Design review of a nanobody against a bacterial LppA-like lipoprotein

The target is an LppA-like lipoprotein, possibly a single domain of it: MRTSPAALLPVLVASALLGGCSAPGGLDPAEARDRFTTVLDDTQNEVGGEWENVDDPTARNCTIPLFVDGTRYPALRLADAPRDASEAAAAVTEYWQGLDYRVDSTAVGDVTELQGSGRGEVLVFRVSDDGMTLQGESECRPD

The starting nanobody, numbered sequentially along its chain: QVQLQESGGGLVQPGGSLRLSCAASGTTFGLAGMGWYRQAPGKERELVASIIFGIKPKYAESVEGRFTISRDNVKNTLYLQMNSLKPEDTAMYYCRDETTFSWGQGTQVTVSS

The two are predicted to dock like this:
């Protein structure tokens, strides 16, 4: 048997700080992936255009401090150039800041790159006359 | 920043073969989307082949069946195998990271009889 009620796998208090921790208060890797991809999908809607989602479905191994093994998921989305690259970058900046990401902007030649920080995710938007890309990885969460 | 360096160009007779390489460094996400472009004298730069995760490789009609794009994510290297070369394949060949829009410096391919 088995299984005790939800308690065995999602024990909220007794396993809060267990080693491999299914402790309450954190997302599992799939939940972190869902939050991450929702932000990307919504970013695409804020910018508009025709997007192709070409995410690698293979999870990536990652390490959390103190040698804890974790899992995270990559994403890649592509689109043709917007009518106005500055407006697209501004829309992404405003949207990510509204979600409390810190947004850093860098120019490399004619490419504007925005990096969003927060929630342990990696978010990168790039725009130029050649197109737009959204790329990143979900938060690394314990297995 | 991503840095790309092409090699493997040269002079070859019609019908010959060459293999171009593009070594990448400074990648955060590996070689998720890459392309080969070429520019002949007096012409605009054109896409030759692309390889993007989740999409089958794409080729310009003029090279399909003769050229093969591939990548090695362990070595961070993009390749273009060019077979049955024709004089019209003469161009400067550039590799490009399609996710960062970064270009290499190019390698010359010359096909002459």
């Amino acid at each position: 048997m088995r299984t005790s009620p939800a308690a065995l796998l999602p024990v909220l208090v007794a396993s809060a700080l267990l080693g491999g921790c299914s402790a309450p208060g954190g997302l599992d890797p799939a939940e972190a992936r869902d939050r991450f991809t929702t932000v990307l999908d919504d970013t695409q809607n804020e910018v508009g255009g025709e997007w192709e989602n070409v995410d690698d479905p293979t999870a990536r191994n990652c390490t959390i401090p103190l040698f804890v093994d974790g899992t995270r998921y990559p994403a890649l989305r592509l689109a043709d150039a917007p009518r106005d690259a500055s407006e697209a970058a501004a829309a992404v900046t405003e949207y990510w800041q509204g979600l409390d990401y810190r947004v850093d902007s860098t120019a490399v030649g004619d490419v504007t790159e925005l990096q969003g920080s927060g929630r342990g995710e990696v978010l990168v938007f790039r725009v130029s006359d050649d197109g737009m890309t959204l790329q990143g990885e979900s938060e690394c969460r314990p297995d | 920043q991503v840095q790309l360096q092409e090699s493997g160009g040269g002079l070859v007779q019609p019908g010959g073969s060459l293999r171009l390489s593009c070594a990448a460094s400074g990648t955060t996400f590996g070689l998720a989307g890459m392309g080969w472009y070429r520019q002949a004298p007096g012409k605009e730069r054109e896409l030759v082949a692309s390889i993007i995760f989740g999409i089958k490789p794409k080729y310009a009609e003029s090279v399909e069946g003769r050229f093969t794009i591939s990548r090695d994510n362990v070595k961070n290297t993009l390749y273009l195998q060019m077979n049955s070369l024709k004089p019209e394949d003469t161009a400067m060949y550039y590799c490009r990271d399609e996710t960062t829009f970064s270009w290499g410096q190019g390698t010359q391919v010359t096909v002459s009889s």

All structures and outcomes here are computed predictions, and none has been tested by experiment.

The first variant puts threonine in place of Phe29 in the binder's CDR1, and the predicted call is much worse. The phenylalanine lies against the target's Val122, Val124, Gln135, Gly136 and Glu137, whereas threonine keeps no steady contact. A short, polar side chain probably cannot reach or cover this partly hydrophobic patch.

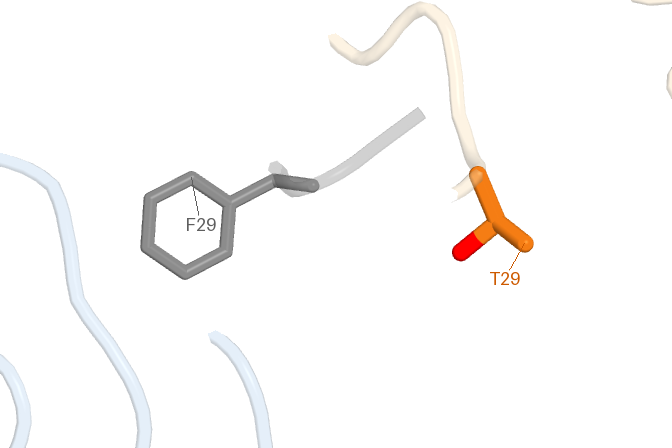
Threonine in place of Phe29, with the old binder laid onto the new pose and no target residue near enough to draw; close-ups show old side chains in gray, new ones in orange and target residues in blue. Only one of the repeated predictions is pictured each time, with dashes for its possible hydrogen bonds; the text follows the consensus of the predictions, so the two can differ.

Adding leucine in place of both Ile55 (CDR2) and Phe101 (CDR3) is expected to make binding far weaker. In the starting design, Ile55 touches the target's Glu52 and Val54, and Phe101 nestles among its Val111, Arg126, Asp130, Gly131, Met132 and Thr133. The variant cannot be placed reliably on the target. Losing the ring is a plausible cause, but the two changes cannot be separated.

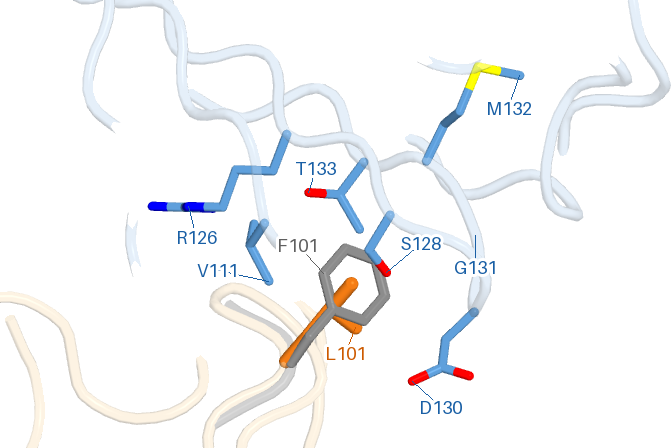
Leucine in place of Phe101, laid onto the earlier pose, with target residues including Val111, Arg126 and Met132.

For the variant with tyrosine in place of Phe29 and tryptophan in place of Thr99, the predicted affinity declines steeply. Thr99, in CDR3, rests against the target's Leu76 and Gln135 and makes backbone hydrogen bonds to its Arg126 and Thr133. No dependable pose emerges with the new pair. Tryptophan may be too bulky where the backbone approaches so closely, though the hydroxyl added at 29 could also contribute.

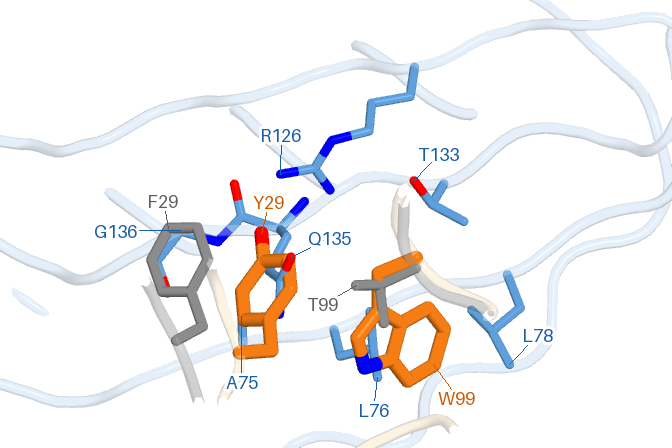
Tyrosine in place of Phe29 and tryptophan in place of Thr99, laid onto the earlier pose, with the target's Leu76, Arg126, Thr133 and Gln135.

Valine in place of Phe101 is evaluated next, and the result is a far looser predicted binder than the running best. With no other change present, the position of the binder becomes uncertain. Valine is hydrophobic but short, which suggests that the site between the target's Val111, Arg126 and Met132 needs the reach or flat face of the ring.

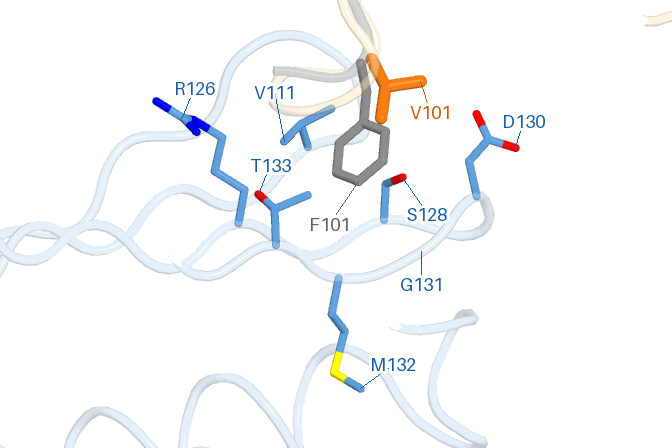
Valine in place of Phe101, laid onto the earlier pose, with the target's Val111, Arg126, Met132 and Thr133.

With tyrosine in place of Thr99, predicted binding falls sharply. There is no trustworthy pose from which to read new contacts. A likely explanation is that the ring finds no room beside the target's Leu76 and Gln135, and so keeps the CDR3 backbone from its hydrogen-bonding partners.

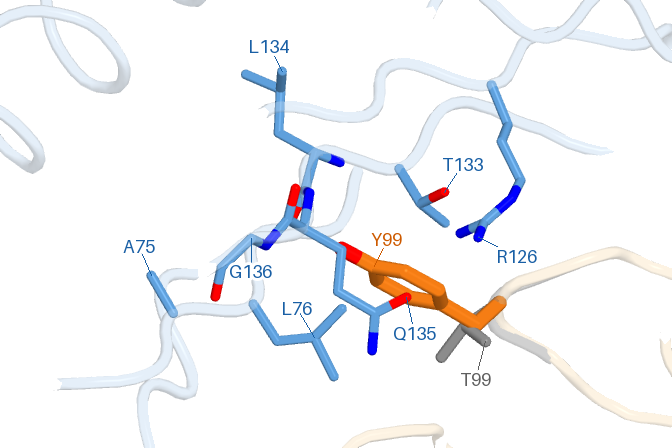
Tyrosine in place of Thr99, laid onto the earlier pose, with the target's Leu76, Arg126, Thr133 and Gln135.

The predicted effect of glutamine in place of Thr99, judged against the running best, is a large reduction in binding. The binder again has no well-defined placement. Glutamine is polar like threonine and more flexible than a ring, so the difficulty at this position seems to be side-chain size.

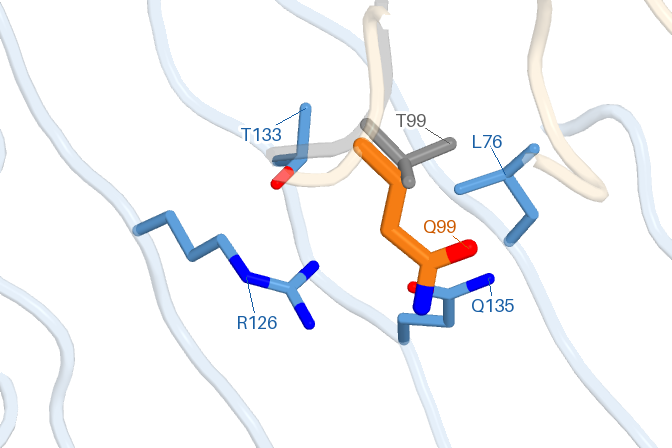
Glutamine in place of Thr99, laid onto the earlier pose, with the target's Leu76, Arg126, Thr133 and Gln135.

For alanine in place of Thr99, the predicted call is better. Alanine gives up the contact with the target's Gln135 but still touches Leu76 and keeps the backbone hydrogen bonds to Arg126 and Thr133. The binder's Phe29 also gains a backbone hydrogen bond to the target's Arg60. Position 99 appears to work mainly through its backbone, and a small side chain may let it settle more easily. This variant becomes the running best.

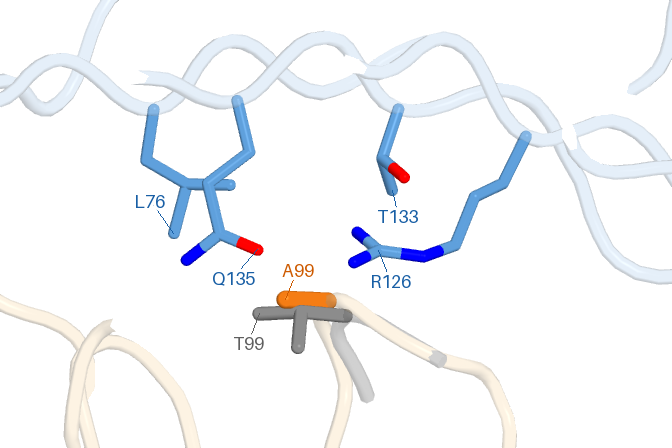
Alanine in place of Thr99, with the target's Leu76, Arg126, Thr133 and Gln135.

Adding proline in place of Ala32 (CDR1) and aspartate in place of Gly54 (CDR2) is predicted to make binding tighter. Ala32 only grazes the target's Leu76 and Gln135, and proline grazes just Gln135. Where glycine had no lasting contact, aspartate forms a salt bridge with the target's Arg60 and a hydrogen bond to its Thr58, despite sitting near the like charge of its Asp56. The binder's Phe53 now also reaches the target's Pro74, Ala75 and Leu76.

In exchange, the binder's Phe29 loses its bond to Arg60 and its contact with Gly136, and its Arg96 stops nestling against the target's Asp130 while keeping their salt bridge. The new polar contacts could explain the gain, as could a CDR1 stiffened by proline, and neither change is tested alone. Both are carried forward.

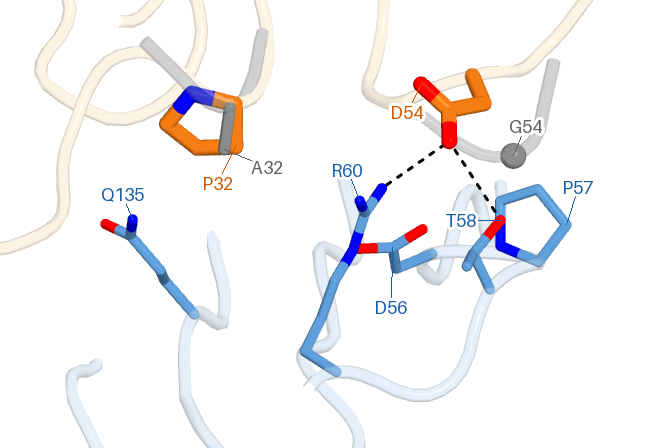
Aspartate in place of Gly54 and proline in place of Ala32, with the old binder laid onto the new pose and the target's Asp56, Thr58, Arg60 and Gln135.

For the variant with asparagine in place of Phe101, the computed affinity drops a long way. The binder adopts a different pose, in which asparagine has no stable contact with the target. A small amide is probably a poor substitute for a ring lying against the target's Val111 and the aliphatic stretch of Arg126, and the shift suggests that Phe101 helps fix the binder's orientation.

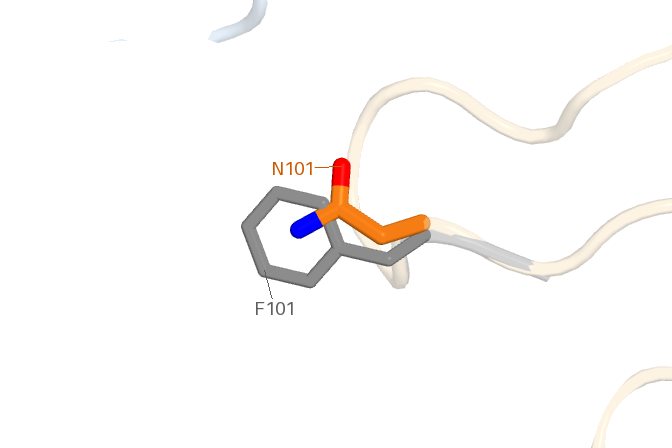
Asparagine in place of Phe101, with the old binder laid onto the new pose and no target residue near enough to draw.

The next change is leucine in place of Arg96, at the base of CDR3, and the modelled binder is much looser than the running best. Arginine forms a salt bridge with the target's Asp130, which an uncharged leucine cannot make, and the variant yields no reliable complex. The charge pair likely matters, although arginine may also support the shape of the loop.

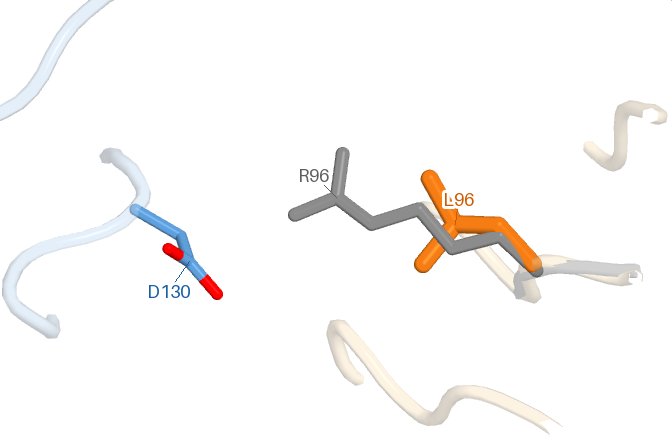
Leucine in place of Arg96, laid onto the earlier pose, with the target's Asp130.

With threonine in place of Ile55, predicted binding falls. In the running best, the isoleucine touches the target's Val54 and Pro57, while threonine holds on to Pro57 alone. The binder's neighboring Asp54 also loses its hydrogen bond to the target's Thr58. The smaller, more polar residue seems to cover this nonpolar spot less well and to loosen the tip of CDR2.

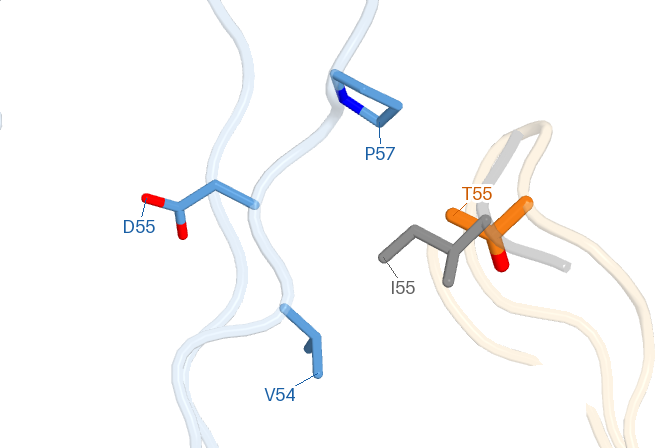
Threonine in place of Ile55, with the target's Val54, Asp55 and Pro57.

Tyrosine in place of Phe53, in CDR2, brings a large reduction in predicted binding. Phenylalanine contacts the target's Val54, Asp55, Asp56, Pro74, Ala75 and Leu76, and tyrosine retains only the aspartates. The binder's Asp54 loses its bond to the target's Thr58, and new CDR1 contacts with the target's Gly136 and Leu76 do not compensate. The ring seems to fit a snug, nonpolar recess with no room or partner for a hydroxyl.

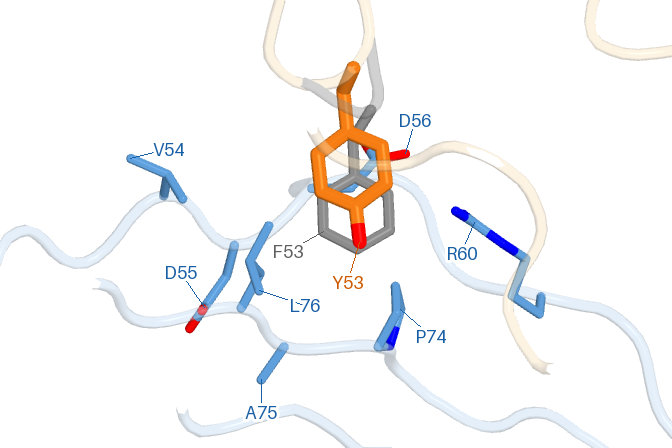
Tyrosine in place of Phe53, with the target's Asp55, Asp56, Pro74, Ala75 and Leu76.

Leucine in place of Phe53, together with glutamate in place of Thr100 in CDR3, gets a predicted call of worse. Leucine touches the target's Val54 and Asp56 but no longer Asp55 or the stretch from Pro74 to Leu76. Glutamate leans on the target's Arg126 as threonine did, with no salt bridge despite the opposite charges. The binder's Asp54 moves away from the target's Asp56 and Thr58, and its Ile55 leaves the target's Val54, while CDR1 and Arg96 add some contact. The losses cluster in CDR2, which points toward leucine without isolating it.

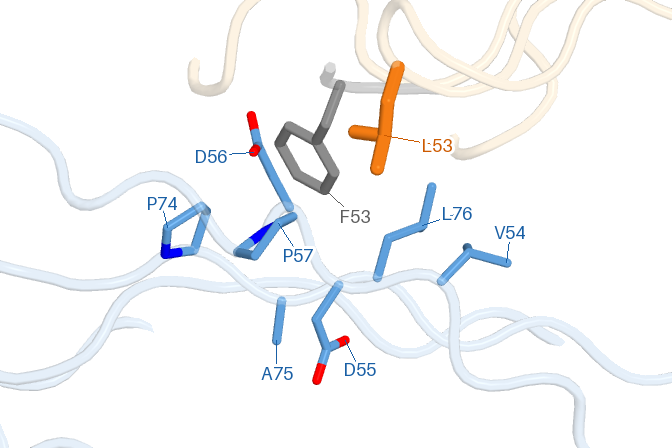
Leucine in place of Phe53, with the target's Val54, Asp56, Pro74, Ala75 and Leu76.

Adding tryptophan in place of Phe29 should make binding tighter, according to the prediction. Tryptophan keeps the contacts with the target's Val122 and Val124, extends to Glu113 and Gln115, and trades its packing against Gln135 for a backbone hydrogen bond. The binder's Pro32 now sits firmly against the target's Leu76 and Gln135. The larger ring appears to cover more of these strands, consistent with the loss seen for threonine. This variant is the new running best.

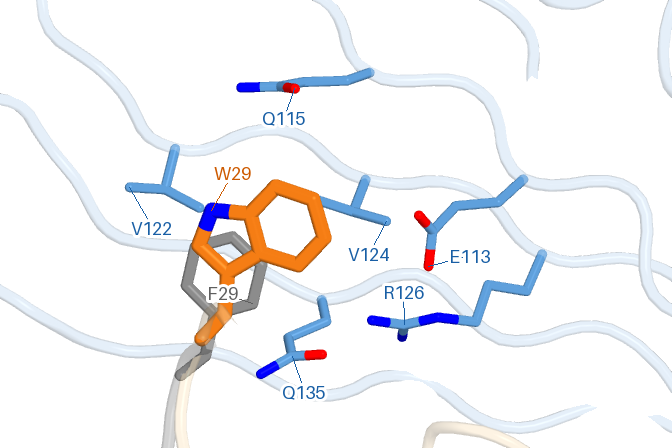
Tryptophan in place of Phe29, with the target's Glu113, Gln115, Val122, Val124 and Gln135.

For the variant with serine in place of Phe101, the predicted affinity declines severely. No credible pose is found. Serine would leave the site around the target's Val111, Arg126 and Met132 largely empty, in line with the other smaller residues tried here.

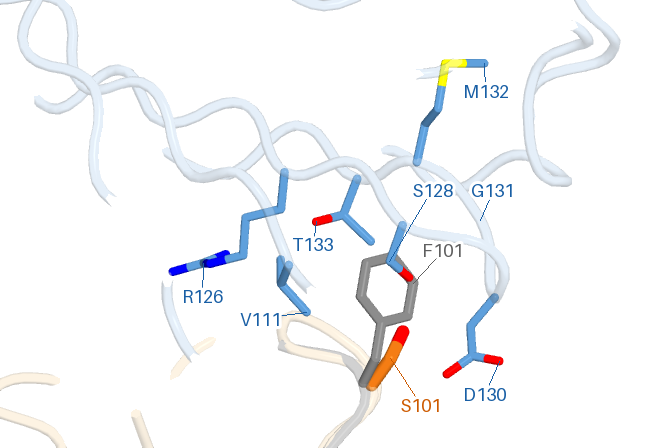
Serine in place of Phe101, laid onto the earlier pose, with the target's Val111, Arg126, Met132 and Thr133.

Proline in place of Phe53 gives a binder that is computed to be far looser than the running best. Proline touches only the target's Asp56, giving up Asp55, Pro74, Ala75 and Leu76. Contacts also shift in CDR1, where Trp29 loses the target's Gln115 and its hydrogen bond to Gln135, though it now rests on Gln135 and Gly136. Vacating the recess, and perhaps bending CDR2, seems to disturb the wider interface.

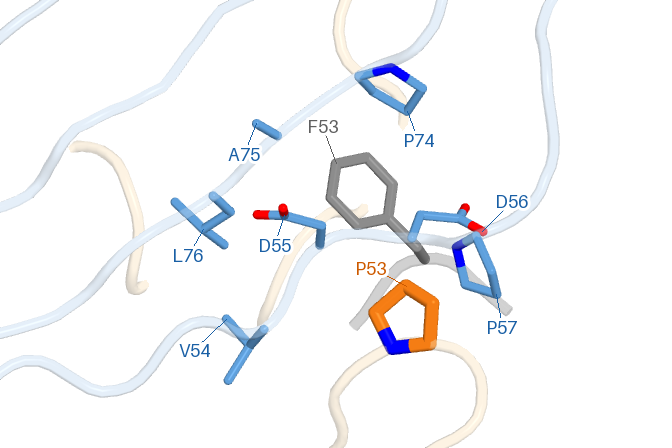
Proline in place of Phe53, with the target's Asp55, Asp56, Pro74, Ala75 and Leu76.

With proline in place of Thr100, modelled binding falls heavily. Threonine lies against the target's Arg126, between the binder's Ala99 and Phe101, and the proline variant cannot be positioned with any certainty. Proline restricts the backbone and lacks an amide hydrogen, so it may distort the segment that hydrogen-bonds to the target's strands.

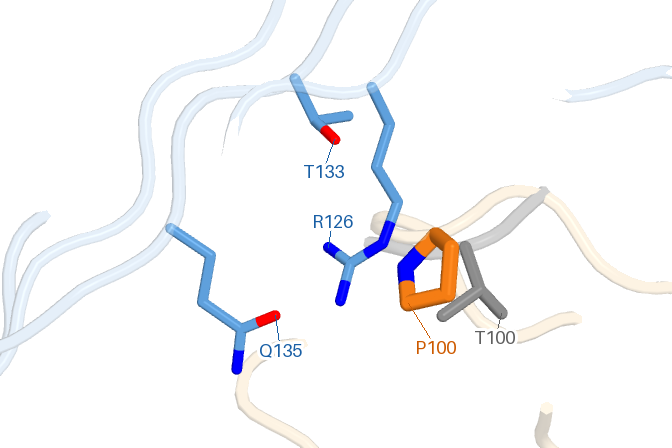
Proline in place of Thr100, laid onto the earlier pose, with the target's Arg126, Thr133 and Gln135.

The predicted effect of serine in place of Gly33, in CDR1, is a large reduction in binding. Glycine only brushes the target's Leu76, and serine brushes Leu76 and Leu78, which explains little. Nearby, the binder's Trp29 shifts from the target's Gln115 toward Glu137 and loses its hydrogen bond to Gln135, and its Pro32 also loses its hold on Gln135. Glycine may permit a backbone shape or a close approach that CDR1 needs.

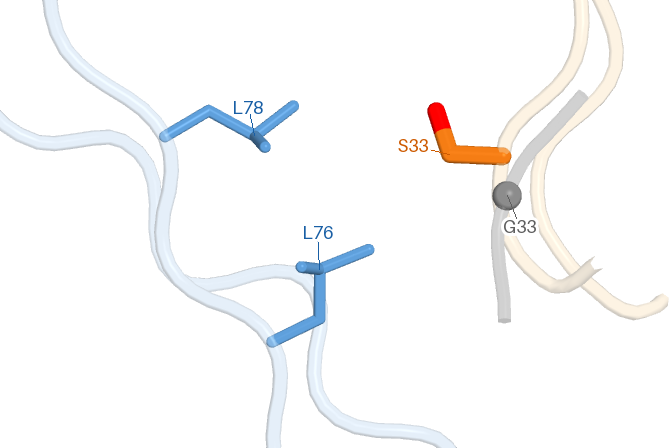
Serine in place of Gly33, with the target's Leu76 and Leu78.

The best design overall carries tryptophan in place of Phe29, proline in place of Ala32, aspartate in place of Gly54 and alanine in place of Thr99. It is predicted to bind far better than the starting nanobody, and its interface is modelled with confidence.

Its sequence is: QVQLQESGGGLVQPGGSLRLSCAASGTTWGLPGMGWYRQAPGKERELVASIIFDIKPKYAESVEGRFTISRDNVKNTLYLQMNSLKPEDTAMYYCRDEATFSWGQGTQVTVSS

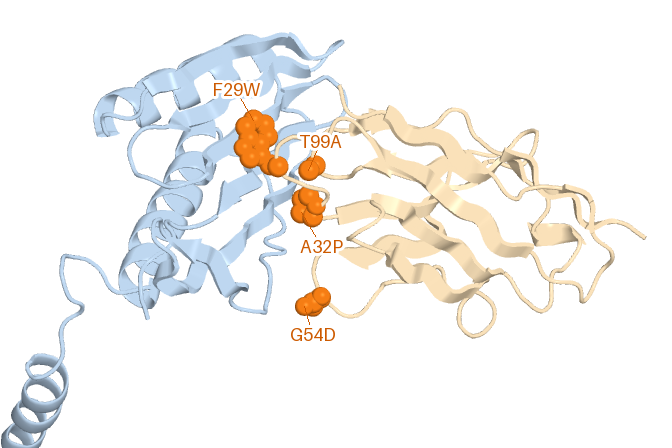
The whole final complex, with the target in pale blue, the binder in pale orange and the side chains that differ from the start as orange spheres.

The predictions favor a binder built around three aromatic side chains. Tryptophan at 29 covers the target's Val122 and Val124 and reaches Glu113 and Gln115. Phenylalanine at 53 fits against the target's Pro74, Ala75 and Leu76, and phenylalanine at 101 fills the site formed by its Val111, Arg126 and Asp130 through Thr133. Between the rings, the predictions favor small residues: alanine at 99, whose backbone bonds to the target's Arg126 and Thr133, and glycine at 33.

Around that core, they favor arginine at 96 opposite the target's Asp130 and a hydrophobic isoleucine at 55 against its Val54 and Pro57. Aspartate at 54, facing the target's Arg60 and Thr58, and proline at 32 are supported only as a pair. The final model also shows a salt bridge from the binder's Lys58 to the target's Glu52, which no variant tests. The changes to avoid, on these predictions, are shrinking any of the three rings, adding a hydroxyl at 53, putting a long or bulky side chain at 99, placing proline at 100 or serine at 33, and removing the charge at 96.